The target is an IclR-type helix-turn-helix domain protein from Hyphomicrobiales bacteria. The site of interest is a surface formed mostly by helices, with both hydrophobic and charged side chains.

Target sequence: MNALKLPTKPRPLEAAVSAPAESPLEGAERERYRLFQYHFVQFFVEHLSDVSRVFGGDLQEMLVLAVIGQAYIRADELGRENAPINACRISETTGIPRQTVRRKLQALQRRGWVQQIEGGAWQLTVHEREAAARIDLAELDSRGMERIQKFIRTVKDRL

Starting binder, a 64-residue minibinder: RRSRRERRRAFRRFLRSLAELFEKIITGSISNEEAKDELEDLLEESKGFGGGFEFIVSFLAKFL

A model of the two together, with the target as the first chain:
């Protein structure tokens, strides 16, 4: 059994000696925080696991799609039909290396969700004003809304 | 009736309202009975969303 020597840390001894007793108000705030934290984390893990399953565990592929999807939504709000974006900009946004982003874009293209246009930029694949990814991911989106509803209901019931 | 754009805006307002309510619950600036009423209103409003692409793209991008 290895005995580890603990590193020397500055001690806030003066703060510890004069620390006041916890007030009832601080205890109530901590309990409300714990209620929210527990149920939000449960929601987050359940939904993230579902998303991961849909993307075959490839969360980088999901992030690349999300960046293109946000660009599409913003363009639609400004009255444009689509929003081409290049791999370099996706790489800057996500922190994923550019060569990896290109591989994810090609995988998303094979899924039928993105396409490369003249000049080398990428955009969502849209048919008859419907994004193919929106159609294919509609059930995942609906399950996410059901999870939000469950989270809201659980917090409401536990108050 | 509602355009897709209007539905997206309504969903963003819903998310903002939910976040503001959670802050009030955590800080204790809302009573438990008031919070339950607002949570019930948000739950009813949430039934109008889903399948909009906005939830997956906007929500997950913020948390991943």

All structures and binding effects here are computed rather than measured, and they may be mistaken. Each variant is compared with the parent sequence, the best design up to that point. Replacements are always in the binder. The first parent is the starting binder, which has no reliably modelled position on the target.

Does G52S/L64F make this binder stickier to the target?

Result: No, it is predicted to be about equally sticky. These loop replacements add a hydroxyl group and a terminal aromatic ring, but the binder's placement remains uncertain. The parent sequence stays.

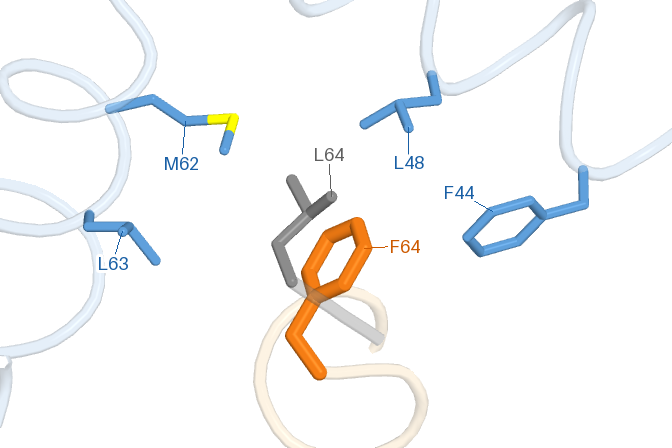
L64F near target Phe44, Leu48, Met62 and Leu63, with the old side chain gray, the new one orange and target residues blue. Dashes in these pictures mark polar contacts in a single prediction; the text follows the consensus of the predictions, so the two can differ.

Would you expect K36A/S46T/F55Y to help this binder engage the target?

Result: No, it is predicted to hinder engagement. The second helix loses a positive charge and gains a branched side chain, while a ring in the third becomes more polar. Neither design docks convincingly, so contacts cannot explain the decline.

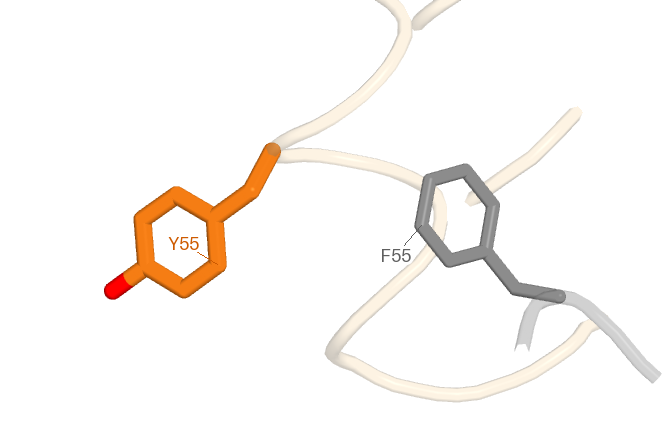
F55Y, with the old binder overlaid on the new pose and no target residue near enough to draw.

How does F14V/S58N look for binding?

Result: Poor; predicted binding deteriorates. Valine offers less hydrophobic surface than phenylalanine, and asparagine is not a strong helix former, but without a dependable pose the cause remains open.

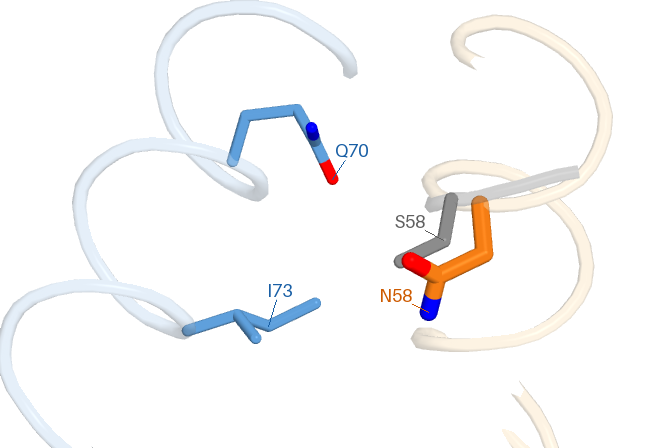
S58N with target Gln70 and Ile73.

Does F11Y/I26V/E40K make the binder stickier?

Result: No, it is modelled as less sticky. The variant adds a hydroxyl, trims a hydrophobic side chain and reverses a charge. Again, there are no trustworthy contacts to interpret.

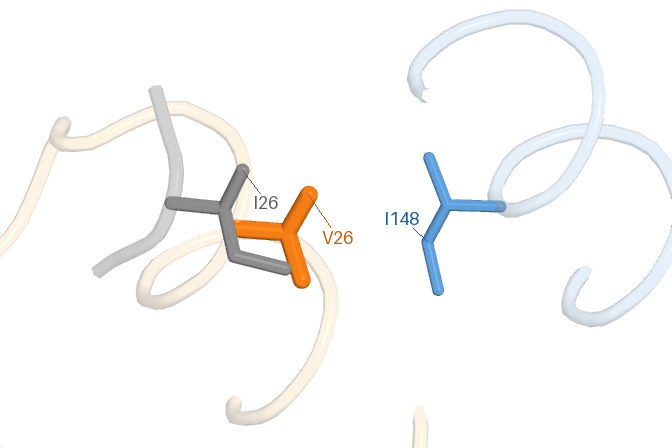
I26V with target Ile148, the old binder overlaid on the new pose.

Would you expect T27S/G52S/I56M to help engagement?

Result: Yes, it should help according to the prediction, and it becomes the parent sequence. A credible pose now appears. Binder Met56 rests against target Phe55, Leu137 and Leu140, and both it and Ser52 form backbone hydrogen bonds to target Asp141. Binder Ser27 just grazes target Glu29 and Arg32. Flexible methionine may fit this hydrophobic patch better than branched isoleucine, although no replacement is isolated, and G52S brought no gain when paired with L64F.

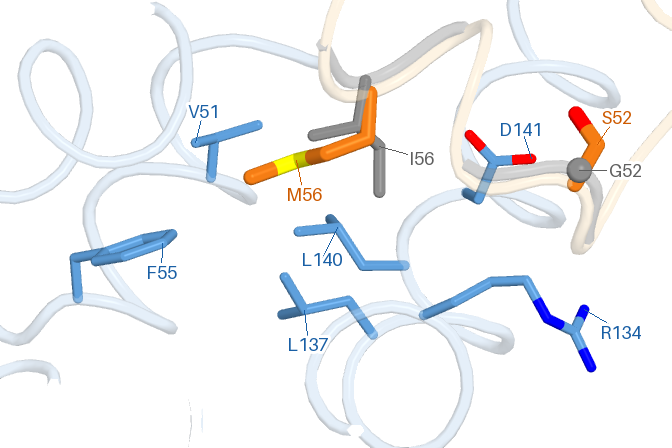
I56M and G52S with target Val51, Phe55, Arg134, Leu137, Leu140 and Asp141.

How does K36R/E54D/F59V look for binding?

Result: Poor; computed binding weakens. Binder Arg36 keeps lysine's contacts with target Lys156 and Leu159, adding a hydrogen bond to the latter's backbone, and Asp54 settles against target Ile73. However, Val59 loses the ring's contacts with target Phe43 and His47. Binder Glu40 also leaves target Lys156, and Arg7 approaches the like-charged target Arg134. Lost packing and repulsion may outweigh the gains.

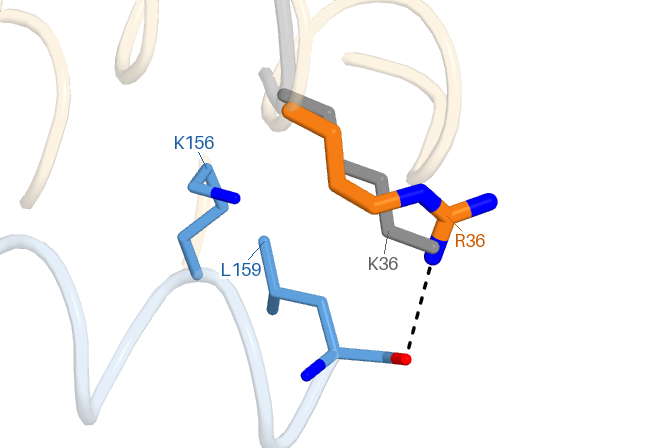
K36R with target Lys156 and Leu159.

Does K36I/F55S make the binder stickier?

Result: No, it is predicted to be far less sticky, and the pose becomes unreliable. In the parent, binder Phe55 contacts target Phe43, His47, Gly144, Met145 and Ile148, while Lys36 lies along target Lys156 and Leu159. Small, polar serine probably cannot fill the ring's space, though K36I may share the blame.

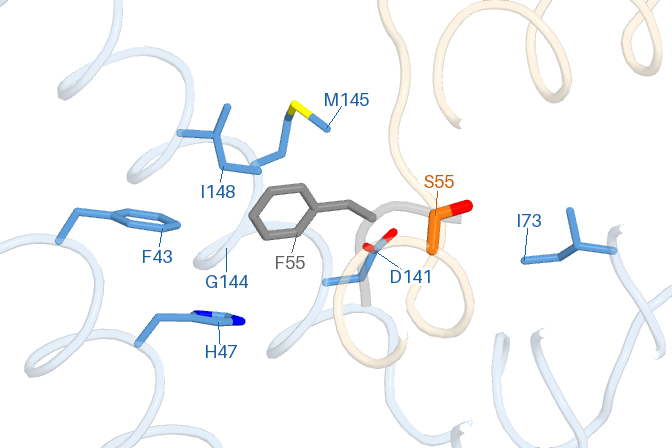
F55S with target Phe43, His47, Ile73, Asp141, Gly144, Met145 and Ile148.

Would you expect R5P/N32Q to help engagement?

Result: No, modelled engagement suffers. Binder Arg5 makes a salt bridge and a hydrogen bond with target Asp76 and also contacts Glu77, whereas proline only brushes Asp76. The salt bridge from binder Arg8 to target Glu77 disappears too, and Gln32 keeps little of asparagine's contact with target Leu159. Uncharged, helix-disrupting proline seems ill suited to this acidic patch.

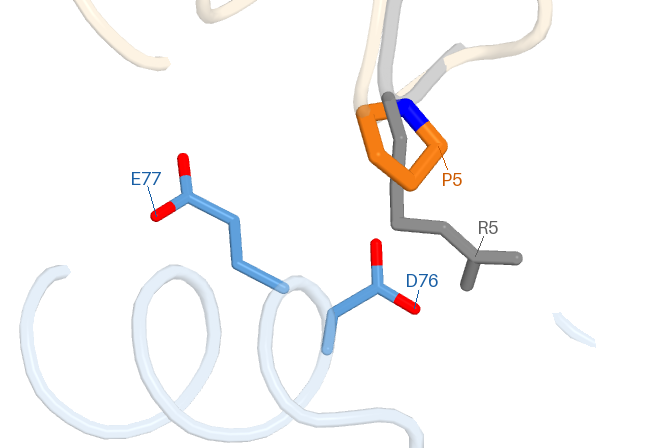
R5P with target Asp76 and Glu77.

How does G51V/M56F look for binding?

Result: Poor; predicted binding deteriorates, and the binder no longer has a clear placement. The parent's Gly51 makes backbone hydrogen bonds to target Arg134, Asp141 and Ser142, and its Met56 fits against target Phe55, Leu137 and Leu140. Valine restricts the loop and phenylalanine is bulkier and stiffer than methionine, so either could upset this arrangement.

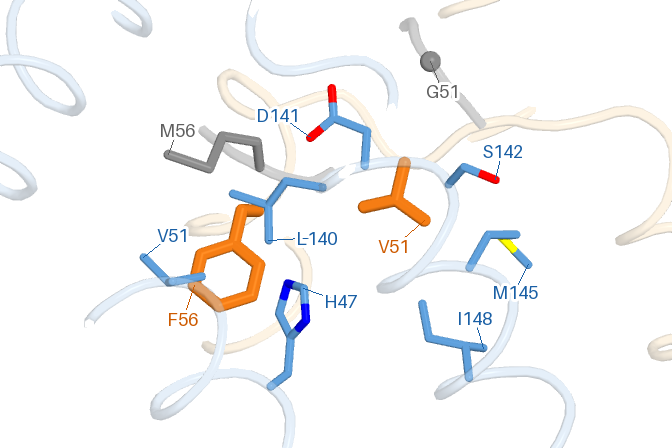
M56F and G51V with target His47, Val51, Leu140, Asp141, Ser142, Met145 and Ile148.

Does E40D/F49L make the binder stickier?

Result: Yes, it is predicted to be much stickier, and it takes over as the parent sequence. Binder Glu40 only rests against target Lys156, but the shorter Asp40 also forms a salt bridge with it. Leu49 preserves phenylalanine's contact with target Met145, while binder Met56 gives up target Leu140 and its hydrogen bond to Asp141. A better-placed charge is a plausible reason for the gain, but the two replacements cannot be separated.

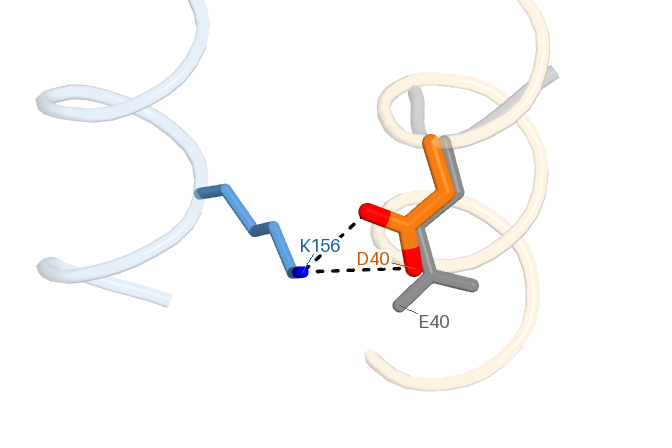
E40D with target Lys156.

Would you expect R9E/F59L to help engagement?

Result: No, it is predicted to hinder engagement severely. Binder Glu9 loses arginine's faint contact with target Glu77, and Leu59 still meets target Phe43. Such small contact changes do not explain so large a drop. A negative charge near the acidic patch, or the missing ring, might contribute.

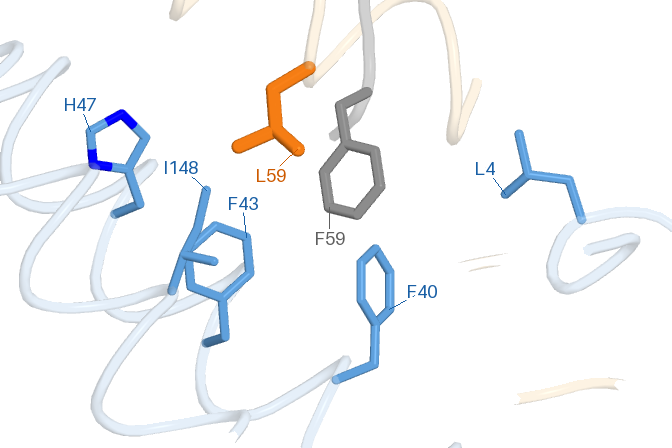
F59L with target Leu4, Phe40, Phe43, His47 and Ile148.

How does G51V/F63L look for binding?

Result: Poor; modelled binding declines. Where glycine now makes only glancing contact, binder Val51 packs against target Gly144, Met145 and Ile148 and pairs its backbone with that of Asp141. Yet Leu63 keeps only target Phe40, losing Leu4, and binder Leu64 leaves target Phe44. The looser C-terminus may be responsible, although both variants containing Val51 fall below their parents.

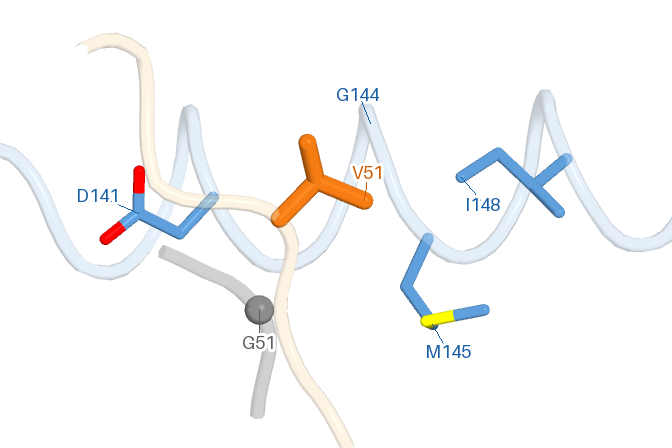
G51V with target Asp141, Gly144, Met145 and Ile148.

Does R8F/G28Y/L49W make the binder stickier?

Result: No, it is computed to be far less sticky. Binder Phe8 still touches target Ile73 but cannot make arginine's salt bridge with Asp76. Trp49 hardly reaches target Met145, and binder Phe14 loses target Ile152. Binder Tyr28 gains packing on target Ala28, Glu29 and Arg32, but the added bulk apparently fails to make up for these losses.

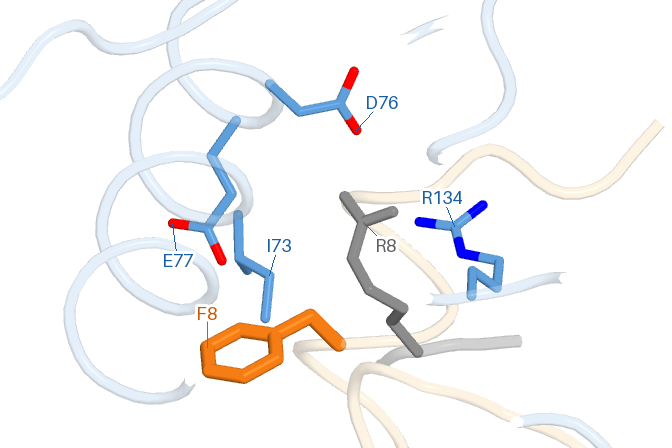
R8F with target Ile73, Asp76, Glu77 and Arg134.

Would you expect F22M/G51S to help engagement?

Result: No, predicted engagement seems essentially unaffected, so the parent stays. Binder Met22 covers the same target residues as phenylalanine, namely Phe36, Phe151 and Val155, suggesting that this patch accepts either hydrophobic shape. Binder Ser51 gains contact with target Ala138, Asp141 and Ser142, perhaps offset by binder Leu64 leaving target Phe44.

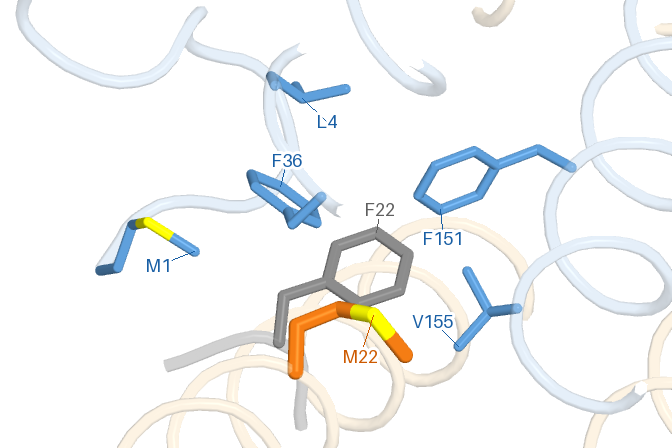
F22M with target Met1, Leu4, Phe36, Phe151 and Val155.

How does R7E/F53Q look for binding?

Result: Promising; predicted binding improves, and this variant becomes the parent sequence. Binder Phe53 packs against target Phe55, Met62 and Ala66, with a backbone hydrogen bond to Asp141. Gln53 instead hydrogen-bonds to both target His47 and Asp141 and rests on Leu140. An amide can donate and accept hydrogen bonds, which may suit this polar pair. Position 7 has no lasting target contact either way, though its charge reversal could still matter.

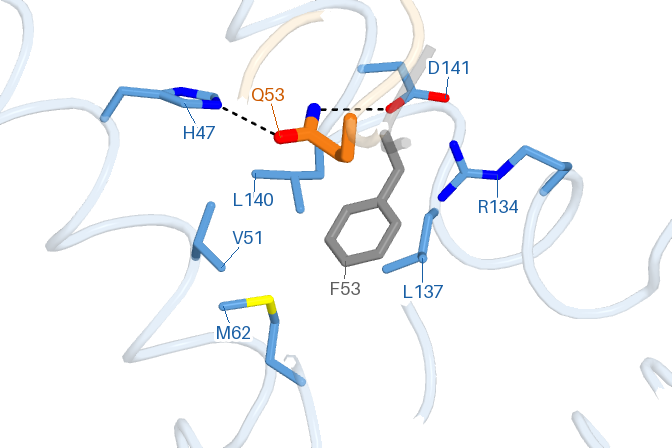
F53Q with target His47, Val51, Met62, Arg134, Leu137, Leu140 and Asp141.

Does I26M/L64Q make the binder stickier?

Result: No, it is predicted to be less sticky, and the pose shifts. Binder Met26 retains target Tyr33 and Phe36 but loses the backbone hydrogen bond to Arg32. Polar Gln64 abandons leucine's contacts with target Phe40 and Phe44, and binder Phe11, Phe22 and Ile25 each lose a hydrophobic contact. Weaker packing across the interface is a likely cause.

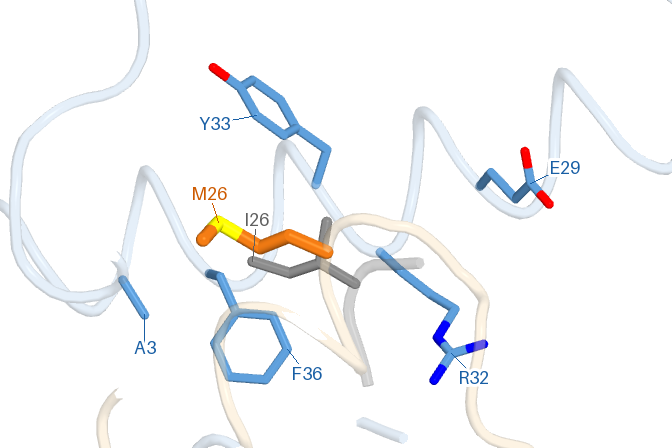
I26M with target Ala3, Glu29, Arg32, Tyr33 and Phe36.

Would you expect N32K/G51T/F63L to help engagement?

Result: No, it should hinder engagement according to the model, and the binder shifts position. Binder Lys32 keeps target Leu159, but Thr51 has no consistent partner. Leu63 only skims target Phe40 and Phe43, whereas phenylalanine packs against Phe36 and Phe40. Binder Gln53 also loses its hydrogen bond to target His47. Both variants with F63L decline, hinting that the ring matters, though both also alter Gly51.

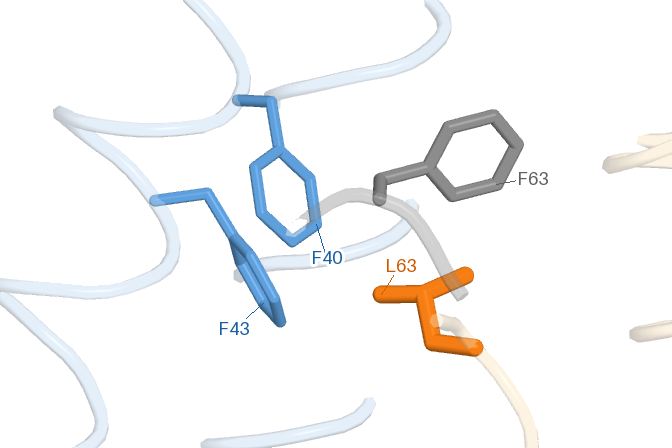
F63L with target Phe40 and Phe43, the old binder overlaid on the new pose.

The best design overall is the R7E/F53Q variant, which carries R7E/T27S/E40D/F49L/G52S/F53Q/I56M relative to the start. It has a confidently modelled interface and is predicted to bind far better than the starting binder.

Final sequence: RRSRREERRAFRRFLRSLAELFEKIISGSISNEEAKDELDDLLEESKGLGGSQEFMVSFLAKFL

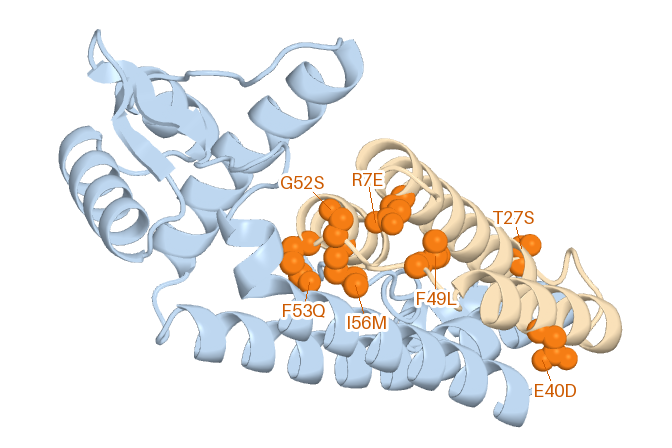
The whole final complex, with the target pale blue, the binder pale orange and side chains that differ from the start as orange spheres.

For this target, the predictions favor a broad hydrophobic core. Binder Phe11, Phe14, Leu18, Leu39, Leu43, Leu49 and Met56 together cover target Met145, Ile148 and Ile152. Binder Phe22, Ile26, Leu60, Phe63 and Leu64 meet the aromatic surface of target Tyr33, Phe36, Phe40, Phe43 and Phe44, with methionine apparently tolerated at position 22.

Around that core, they favor matched polar partners. Binder Arg5, Arg8 and Arg12 supply positive charge for target Asp76 and Glu77, and Arg4 does so for Glu130. Binder Asp40 and Glu54 supply negative charge for target Lys156 and Arg134, respectively. The amide of binder Gln53 links target His47 and Asp141, while the binder backbone at positions 25 to 27 hydrogen-bonds to target Arg32.

The predictions argue against removing the arginines facing the acidic patch, shrinking binder Phe55, Phe59 or Phe63, making position 64 polar, placing large rings at 49 or 56, or putting branched residues at 51. Since every variant combines replacements, these preferences remain inferences.